# Designing an antibody Fv against a bacterial demethylase

The target was a bacterial demethylase: MNKSLSDDWRRHGQEKYLKGAKLIARDYNPYKPGWDHDHCAFCGDTFSMNEGDIKQGYSTIDSYYWICNQCYDDFKDEFEWQIEDMKE

The starting binder was an antibody Fv, with its heavy chain (HC) and light chain (LC) each numbered sequentially: VH: QVQLVQSGAEVKKPGSSVKVSCKASGYTDDLDDSSWVRQAPGQGLEYLGYIQPYPDDPNYNEKFKGRVTITADKSTSTAYMELSSLRSEDTAVYYCARGLGPKGAYFELDVWGQGTMVTVSS VL: DVVMTQSPLSLPVTLGQPASISCRSSQSLQYRNRNKFLNWFQQRPGQSPRRLIYKVSNRDSGVPDRFSGSGSGTDFTLKISRVEAEDVGVYYCMQYFYGSATFGQGTKLEIK

Folding the sequences together gives this model.
């Protein structure tokens, strides 16, 4: 049984930088060398190569922000996300 | 390696303001999310807030609402924390550290500056 | 607000013996059967804090394997399997789940 989405603890202003964003569904790859993990922009769940962490989800085109599959499904309509094809 | 270098110690009077700088250096061209933590003498760590340098979006610990301002200058890879209306209980070492913005959970305070002692005395 | 409570606050330990530090949060840090939001820091005398463990149990680079983290929900533990002289300092847990970070009070580890 879901509470109102307006009360969702995962919200803390992401509309300022993620609303309308273009996302790629892909395997986790860090934003730049030296990074060893990222977090879902909403729930904070961890993307990394370590056992038990998330290995795929959605990212901004530059791989700066990551969104796990559950949070993508929960927020995609509100944030009006558009999925781009993965580049080779 | 990424290093965070802070401005020097300050002695301030009650009611004044202090602005501490935190310059990032290393390989990275971008200023990452910056967090600020303080430690009063002999006490534990206390979180003040963070800033995402793009889109220039600060978030503050409610305890300090109205007194703390955190900013970033991407062109110099420098973040700033300003605390106003200083009181003697604001005497502390002020640290900057990487992380804790929405994206910045990546860094989660993994690199810390050397600390800046701010003494508030009459 | 989330309150983080550490015990003990003072921990005298004989060199070579194990040490265990408890951290308890006032609210669950677990989301969808995983704990994501608890870090451990070490502050040696006169130094800035240093992250030891992120995401409950992941050691940072350069952290000896005698340090381990565990726990879930509201109860978390940092263990040192064999305390060495360089381990003297204050240890802090930190949550960052509910939009603002909160530290425990600190546990001062001393060699007795």
């Amino acid at each position: 049984m879901n509470k109102s989405l307006s009360d969702d603890w995962r919200r803390h202003g992401q509309e300022k930088y993620l609303k309308g964003a273009k996302l790629i569904a892909r395997d986790y790859n860090p934003y730049k060398p030296g990074w060893d993990h990222d977090h879902c922009a909403f729930c904070g769940d961890t993307f990394s190569m370590n056992e038990g962490d998330i290995k795929q989800g959605y990212s901004t085109i530059d791989s700066y922000y990551w969104i796990c599959n559950q949070c993508y499904d929960d927020f995609k309509d509100e944030f009006e996300w558009q999925i781009e094809d993965m580049k080779e | 390696q990424v290093q965070l270098v802070q401005s020097g110690a300050e002695v301030k009077k009650p009611g004044s303001s202090v602005k501490v700088s935190c310059k990032a250096s290393g390989y990275t061209d971008d200023l990452d999310d910056s967090s600020w933590v303080r430690q009063a003498p002999g006490q534990g760590l206390e979180y003040l807030g963070y800033i995402q340098p793009y889109p220039d979006d600060p978030n503050y610990n409610e305890k300090f609402k109205g007194r703390v301002t955190i900013t970033a200058d991407k062109s110099t890879s420098t973040a700033y924390m300003e605390l106003s209306s200083l009181r003697s209980e604001d005497t502390a070492v002020y640290y900057c550290a990487r992380g804790l913005g929405p994206k910045g959970a990546y860094f989660e305070l993994d690199v810390w500056g050397q600390g800046t002692m701010v003494t508030v005395s009459s | 607000d989330v309150v983080m409570t550490q015990s003990p606050l003072s921990l005298p330990v004989t060199l070579g013996q194990p040490a265990s530090i408890s951290c308890r949060s006032s609210q669950s840090l677990q989301y969808r059967n995983r704990n994501k939001f608890l870090n451990w820091f070490q502050q040696r005398p006169g130094q800035s804090p240093r992250r030891l463990i992120y995401k409950v149990s992941n050691r940072d680079s350069g952290v000896p394997d005698r340090f381990s983290g565990s726990g879930s929900g509201t109860d978390f533990t940092l263990k040192i399997s064999r305390v060495e002289a360089e381990d003297v300092g204050v240890y802090y847990c930190m949550q960052y789940f509910y939009g603002s970070a909160t530290f425990g009070q600190g546990t001062k580890l001393e060699i007795k």

Nothing was measured in a lab, so every structure and every effect on binding here is a computed prediction.

Step 1. Three replacements went in together: HC phenylalanine 107 to leucine, LC tyrosine 31 to aspartate and LC arginine 32 to threonine. HC Phe107 had rested against the target's Trp35, while LC Tyr31 had touched target Trp9 and Cys43 and hydrogen-bonded to Arg10. LC Arg32 had lain against target Gln70, close to the like charge of Arg10. Honestly, the triple mutant looked like a setback in the prediction, and the starting sequence remained the working design. The variant could not be placed reliably on the target, so its contacts were unknown. Losing both aromatic rings may have outweighed any relief from charge repulsion, but no single replacement could be blamed.

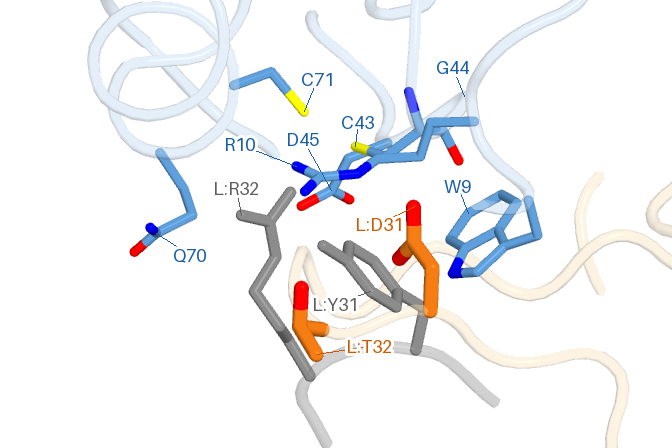
LC tyrosine 31 to aspartate and arginine 32 to threonine, laid onto the earlier pose near target Trp9, Arg10, Cys43 and Gln70, with old side chains gray, new ones orange and target residues blue. Throughout, dashed lines are the polar contacts of just the one model drawn; only those that persist from model to model count as bonds in the text.

Step 2. LC phenylalanine 97, which leaned on target Trp9 from CDR-L3, was changed to isoleucine. The predicted result was essentially no change in binding, and the phenylalanine stayed. Isoleucine made no lasting contact with the target, which suggested that this particular ring contact contributed little.

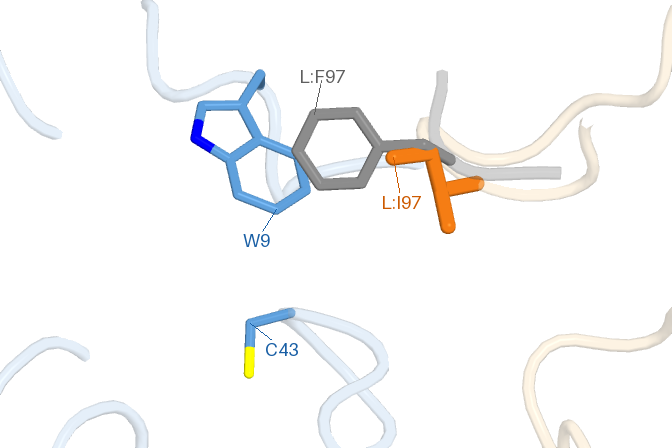
LC phenylalanine 97 to isoleucine, beside target Trp9 and Cys43.

Step 3. In CDR-H3, HC proline 102 was changed to glycine. The proline had sat against target His12 and Tyr17. In this binder, the replacement boosted predicted binding greatly, and the variant became the working design. The binder shifted its pose, and the backbone of HC Gly102 hydrogen-bonded to that of target His37. Next door, the HC Lys103 backbone gained bonds to target Asp38 and the backbone of His39. HC Gln52 moved its hydrogen bond from target Tyr65 to Tyr17, and LC Tyr31 left target Trp9. Proline is rigid and has no backbone NH, whereas glycine is flexible and tiny, so the replacement probably let the loop lie close enough to pair with the target's main chain.

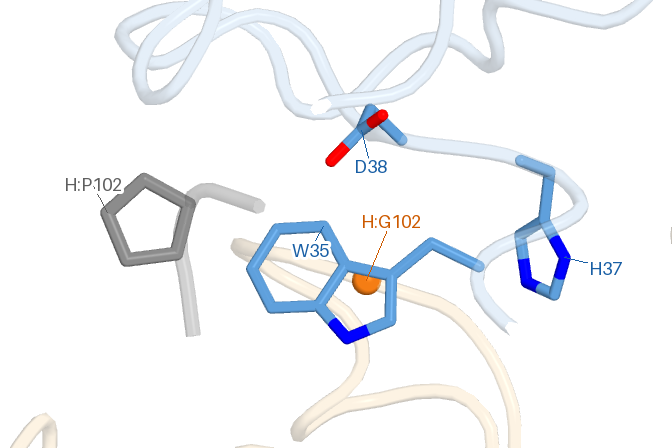
HC proline 102 to glycine, with the old binder laid onto the new pose beside target Trp35, His37 and Asp38.

Step 4. LC phenylalanine 37 was changed to glutamine in CDR-L1, where the ring had covered target Gly44 and Asp45. Set against the working design, the variant was predicted to be equivalent and was not kept. The glutamine hydrogen-bonded to the backbone of target Cys43, and LC Tyr31 returned to target Trp9. The new contacts seemed to be worth about as much as the lost packing.

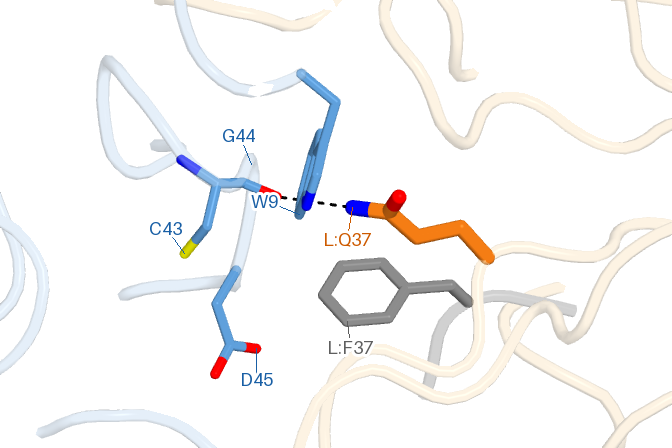
LC phenylalanine 37 to glutamine, with target Trp9, Cys43, Gly44 and Asp45.

Step 5. HC tyrosine 54, a CDR-H2 residue lying against target Tyr64, was changed to arginine. This mutant looked like an improvement in the model, and it became the working design. The arginine still touched target Tyr64, hydrogen-bonded to target Tyr31 and used its backbone to bond with target Tyr65. Elsewhere, LC Tyr31 regained target Trp9, and LC Phe37 lost target Asp45. Exchanging a stiff ring for a flexible side chain may have helped the backbone settle against Tyr65.

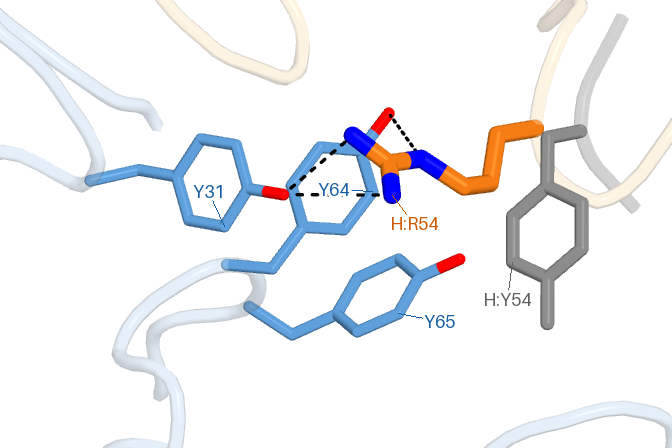
HC tyrosine 54 to arginine, among target Tyr31, Tyr64 and Tyr65.

Step 6. LC tyrosine 98, another CDR-L3 ring touching target Trp9, was changed to glycine. With this replacement, binding was expected to stay about the same, and the tyrosine was retained. Glycine only grazed Trp9, but LC Phe37 picked up that contact, and LC Tyr31 bonded to target Arg10. The salt bridge from LC Lys55 to target Asp53 disappeared, as did the bond from HC Arg54 to target Tyr31. Gains and losses across the interface may simply have cancelled.

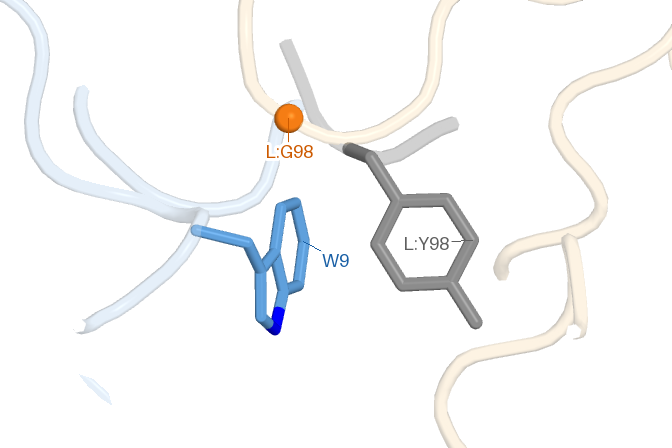
LC tyrosine 98 to glycine, next to target Trp9.

Step 7. HC alanine 105 in CDR-H3, which only brushed target His39, was changed to serine. The replacement did not appreciably alter predicted binding and was left out. Serine stayed at the fringe of target His37 and His39, and HC Arg54 lost its bond to target Tyr31. The added hydroxyl apparently found no useful partner.

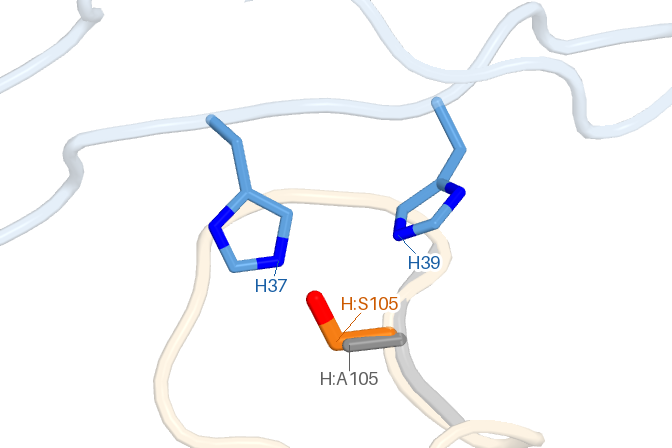
HC alanine 105 to serine, near target His37 and His39.

Step 8. This step combined HC aspartate 57 to asparagine, HC lysine 103 to arginine and LC tyrosine 98 to glycine. HC Asp57 had formed a salt bridge with target Lys16, and LC Tyr98 had touched target Trp9. HC Lys103 had lain along target Tyr64 and Tyr65, bonding to Tyr64 and, through its backbone, to Asp38 and His39. Compared with the working design, the combination was predicted to be worse, and it was dropped. HC Arg103 preserved the lysine's contacts and reached target Trp35, which HC Asp32 no longer touched, while LC Gly98 hardly met Trp9. HC Asn57 exchanged the salt bridge for a hydrogen bond to the backbone of target His12. The lost charge pair was a plausible cause, although this variant did not isolate it.

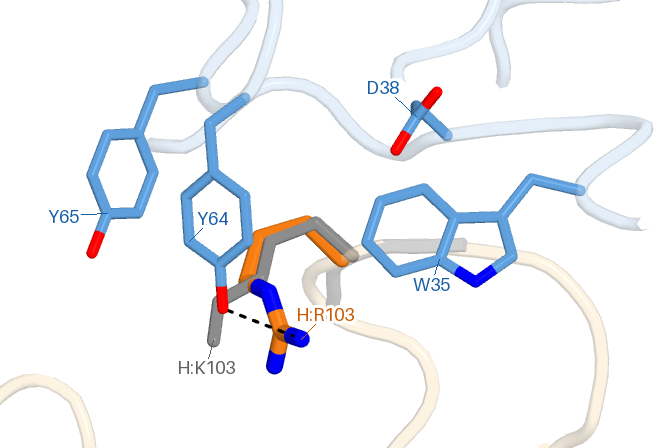
HC lysine 103 to arginine, with target Trp35, Asp38, Tyr64 and Tyr65.

Step 9. HC arginine 54, which contacted target Tyr31, Tyr64 and Tyr65, was changed to leucine. Honestly, the prediction looked like a wash, and arginine stayed. Leucine gave up the hydrogen bond to target Tyr31 but kept the packing against Tyr64 and the backbone bond to Tyr65. Those shared contacts therefore seemed to matter more than the arginine's charged tip.

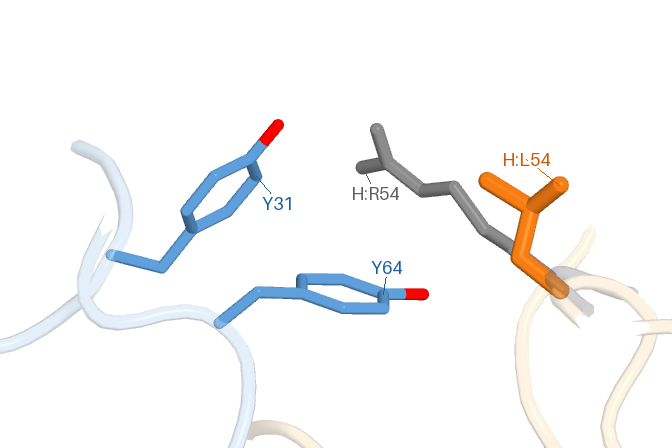
HC arginine 54 to leucine, beside target Tyr31 and Tyr64.

Step 10. HC glycine 102, whose backbone paired with that of target His37, was changed to isoleucine. The computed result was a large loss of binding, so the working design kept its glycine. Isoleucine pressed against His37 in place of the hydrogen bond, and HC Lys103 lost its bonds to target Asp38, His39 and Tyr64. A bulky, branched side chain probably held the loop off the target, spoiling its neighbor's contacts as well as its own.

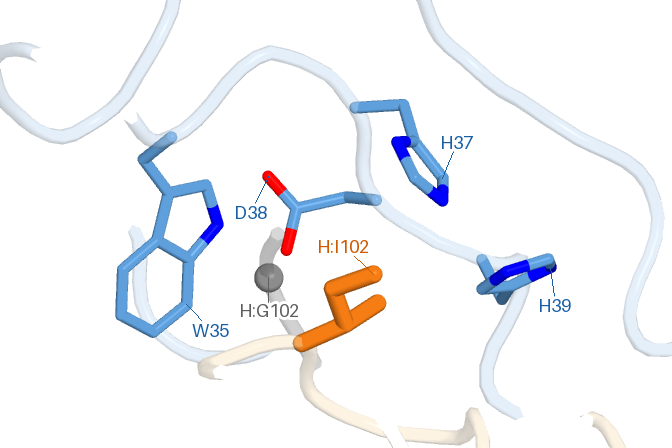
HC glycine 102 to isoleucine, with target Trp35, His37, Asp38 and His39.

Step 11. HC glutamine 52 in CDR-H2, by then only in faint contact with target Tyr17, was changed to methionine. In this binder, the replacement left modelled binding about where it was, and it was not adopted. Methionine nestled against Tyr17, while HC Arg54 lost its bond to target Tyr31. The added hydrophobic contact appeared to bring little net benefit.

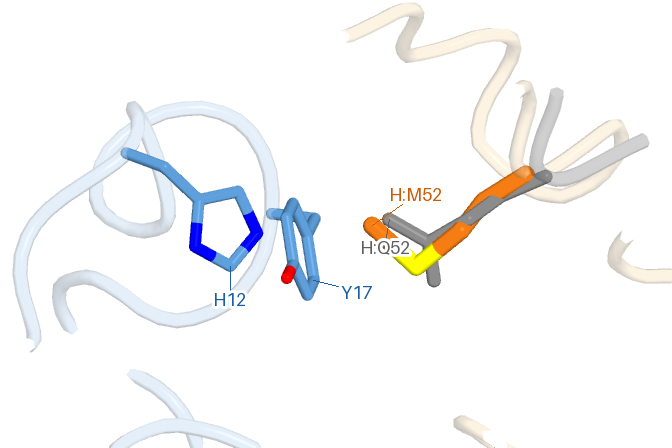
HC glutamine 52 to methionine, near target His12 and Tyr17.

Step 12. Three HC replacements came together: leucine 31 to aspartate, glutamine 52 to glutamate and lysine 103 to arginine. Leu31 in CDR-H1 had made no stable target contact, and Gln52 had skimmed target Tyr17. Lys103 had engaged target Asp38, His39, Tyr64 and Tyr65. Against the working design, the variant was predicted to be better, and all three replacements were carried forward. HC Asp31 formed a salt bridge with target Lys32 and touched Trp35, while HC Glu52 remained marginal. HC Arg103 lacked the lysine's hydrogen bond to target Tyr64 but added contact with Trp35 and a side-chain bond to the His39 backbone. Main-chain pairing passed from HC Gly102 to HC Gly101, which bonded to target Asp36 and His37, and HC Asp29 gained a bond to target Trp35. The new charge pair and a closer fit around Trp35 may both have helped, but the credit belonged to the set.

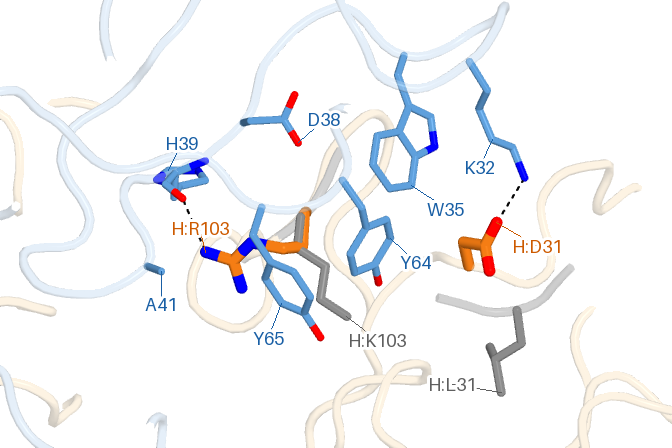
HC lysine 103 to arginine and leucine 31 to aspartate, with target Lys32, Trp35, Asp38, His39, Tyr64 and Tyr65.

Step 13. HC aspartate 31, which paired with target Lys32 and touched Trp35, was changed to phenylalanine. The mutant looked like a move backward in the model, and aspartate stayed. The ring found no settled contact. HC Asp30 took over the salt bridge to Lys32 and HC Arg54 regained its bond to target Tyr31, but this apparently did not compensate. A small acidic residue seemed to suit the spot beside the lysine better than a large hydrophobic one.

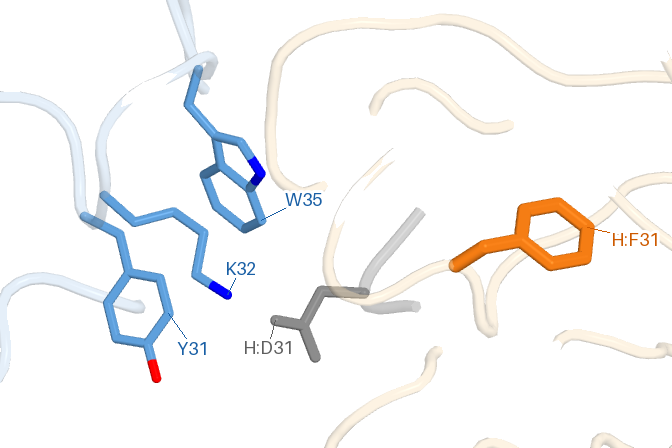
HC aspartate 31 to phenylalanine, near target Tyr31, Lys32 and Trp35.

Step 14. HC glycine 102 to isoleucine was tried in the updated working design, where the glycine only lightly touched target Trp35, His37 and Asp38. Taking on this replacement was predicted to cost a great deal of binding, and it was discarded. Isoleucine again lay against target His37, HC Gly101 lost its bonds to that residue, and the HC Arg103 side chain lost its bond to the backbone of target His39. Even with little direct contact, glycine probably mattered because it left its neighbors room to reach the target.

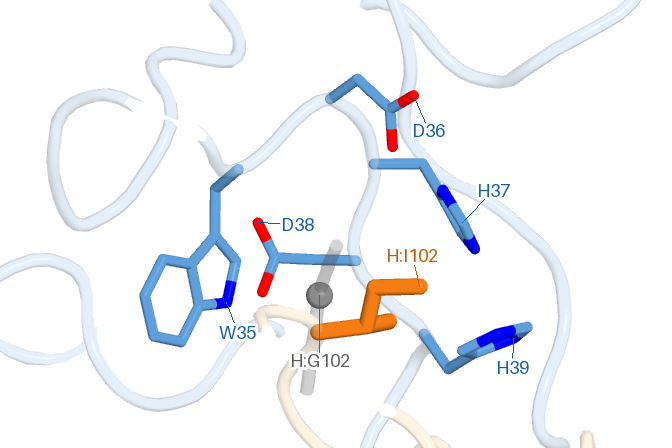
HC glycine 102 to isoleucine, along target Trp35, Asp36, His37, Asp38 and His39.

Step 15. HC glycine 101, whose backbone bonded to target Asp36 and His37, was changed to aspartate. The replacement made no real difference to predicted binding and was not kept. Aspartate lost the pairing with the His37 backbone, but its own backbone still bonded to Asp36 and the His37 side chain. LC Arg34 also gained packing against target Asp45. Position 101 seemed able to house this side chain with most of its bonding intact.

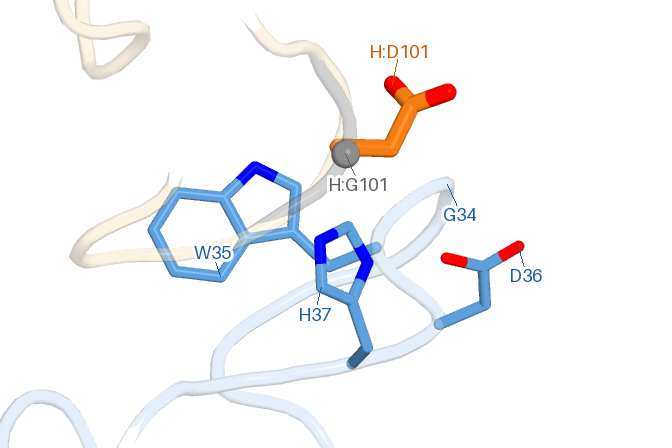
HC glycine 101 to aspartate, beside target Gly34, Trp35, Asp36 and His37.

The best design overall was the one from step 12: VH: QVQLVQSGAEVKKPGSSVKVSCKASGYTDDDDDSSWVRQAPGQGLEYLGYIEPRPDDPNYNEKFKGRVTITADKSTSTAYMELSSLRSEDTAVYYCARGLGGRGAYFELDVWGQGTMVTVSS VL: DVVMTQSPLSLPVTLGQPASISCRSSQSLQYRNRNKFLNWFQQRPGQSPRRLIYKVSNRDSGVPDRFSGSGSGTDFTLKISRVEAEDVGVYYCMQYFYGSATFGQGTKLEIK

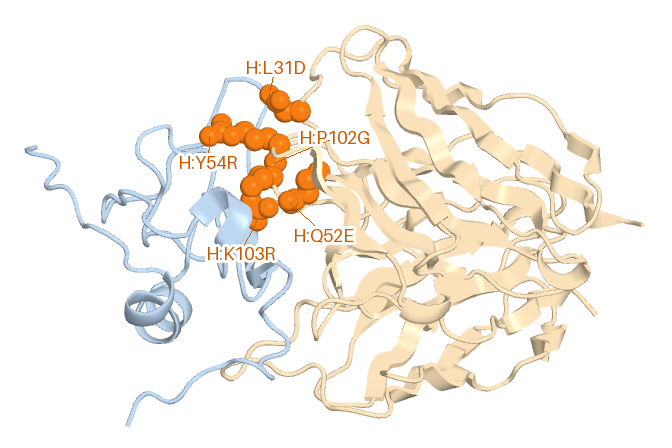
The whole final complex, with the target pale blue, the binder pale orange and the side chains that differ from the start shown as orange spheres.

This design carried five HC replacements: leucine 31 to aspartate, glutamine 52 to glutamate, tyrosine 54 to arginine, proline 102 to glycine and lysine 103 to arginine. It was predicted to be far better than the start, with moderate confidence in the modelled interface.

Above all, the predictions favored a CDR-H3 that could lay its backbone along target Asp36 to His39. That called for glycine at HC 102, with a long, basic side chain at HC 103 lying across target Tyr64 and Tyr65. At HC 54, arginine and leucine served about equally, each touching Tyr64 with a backbone bond to Tyr65. The favored designs also set acidic residues opposite the target's lysines: HC Asp31 at Lys32 and, on less direct evidence, HC Asp57 at Lys16.

The LC offered aromatic rings to target Trp9 and basic side chains to target Asp45 and Asp53, and it tolerated the single replacements tried at LC 37, 97 and 98. The predictions argued most strongly against proline or isoleucine at HC 102. They also disfavored phenylalanine at HC 31, and the joint replacement of HC Phe107, LC Tyr31 and LC Arg32 with smaller residues.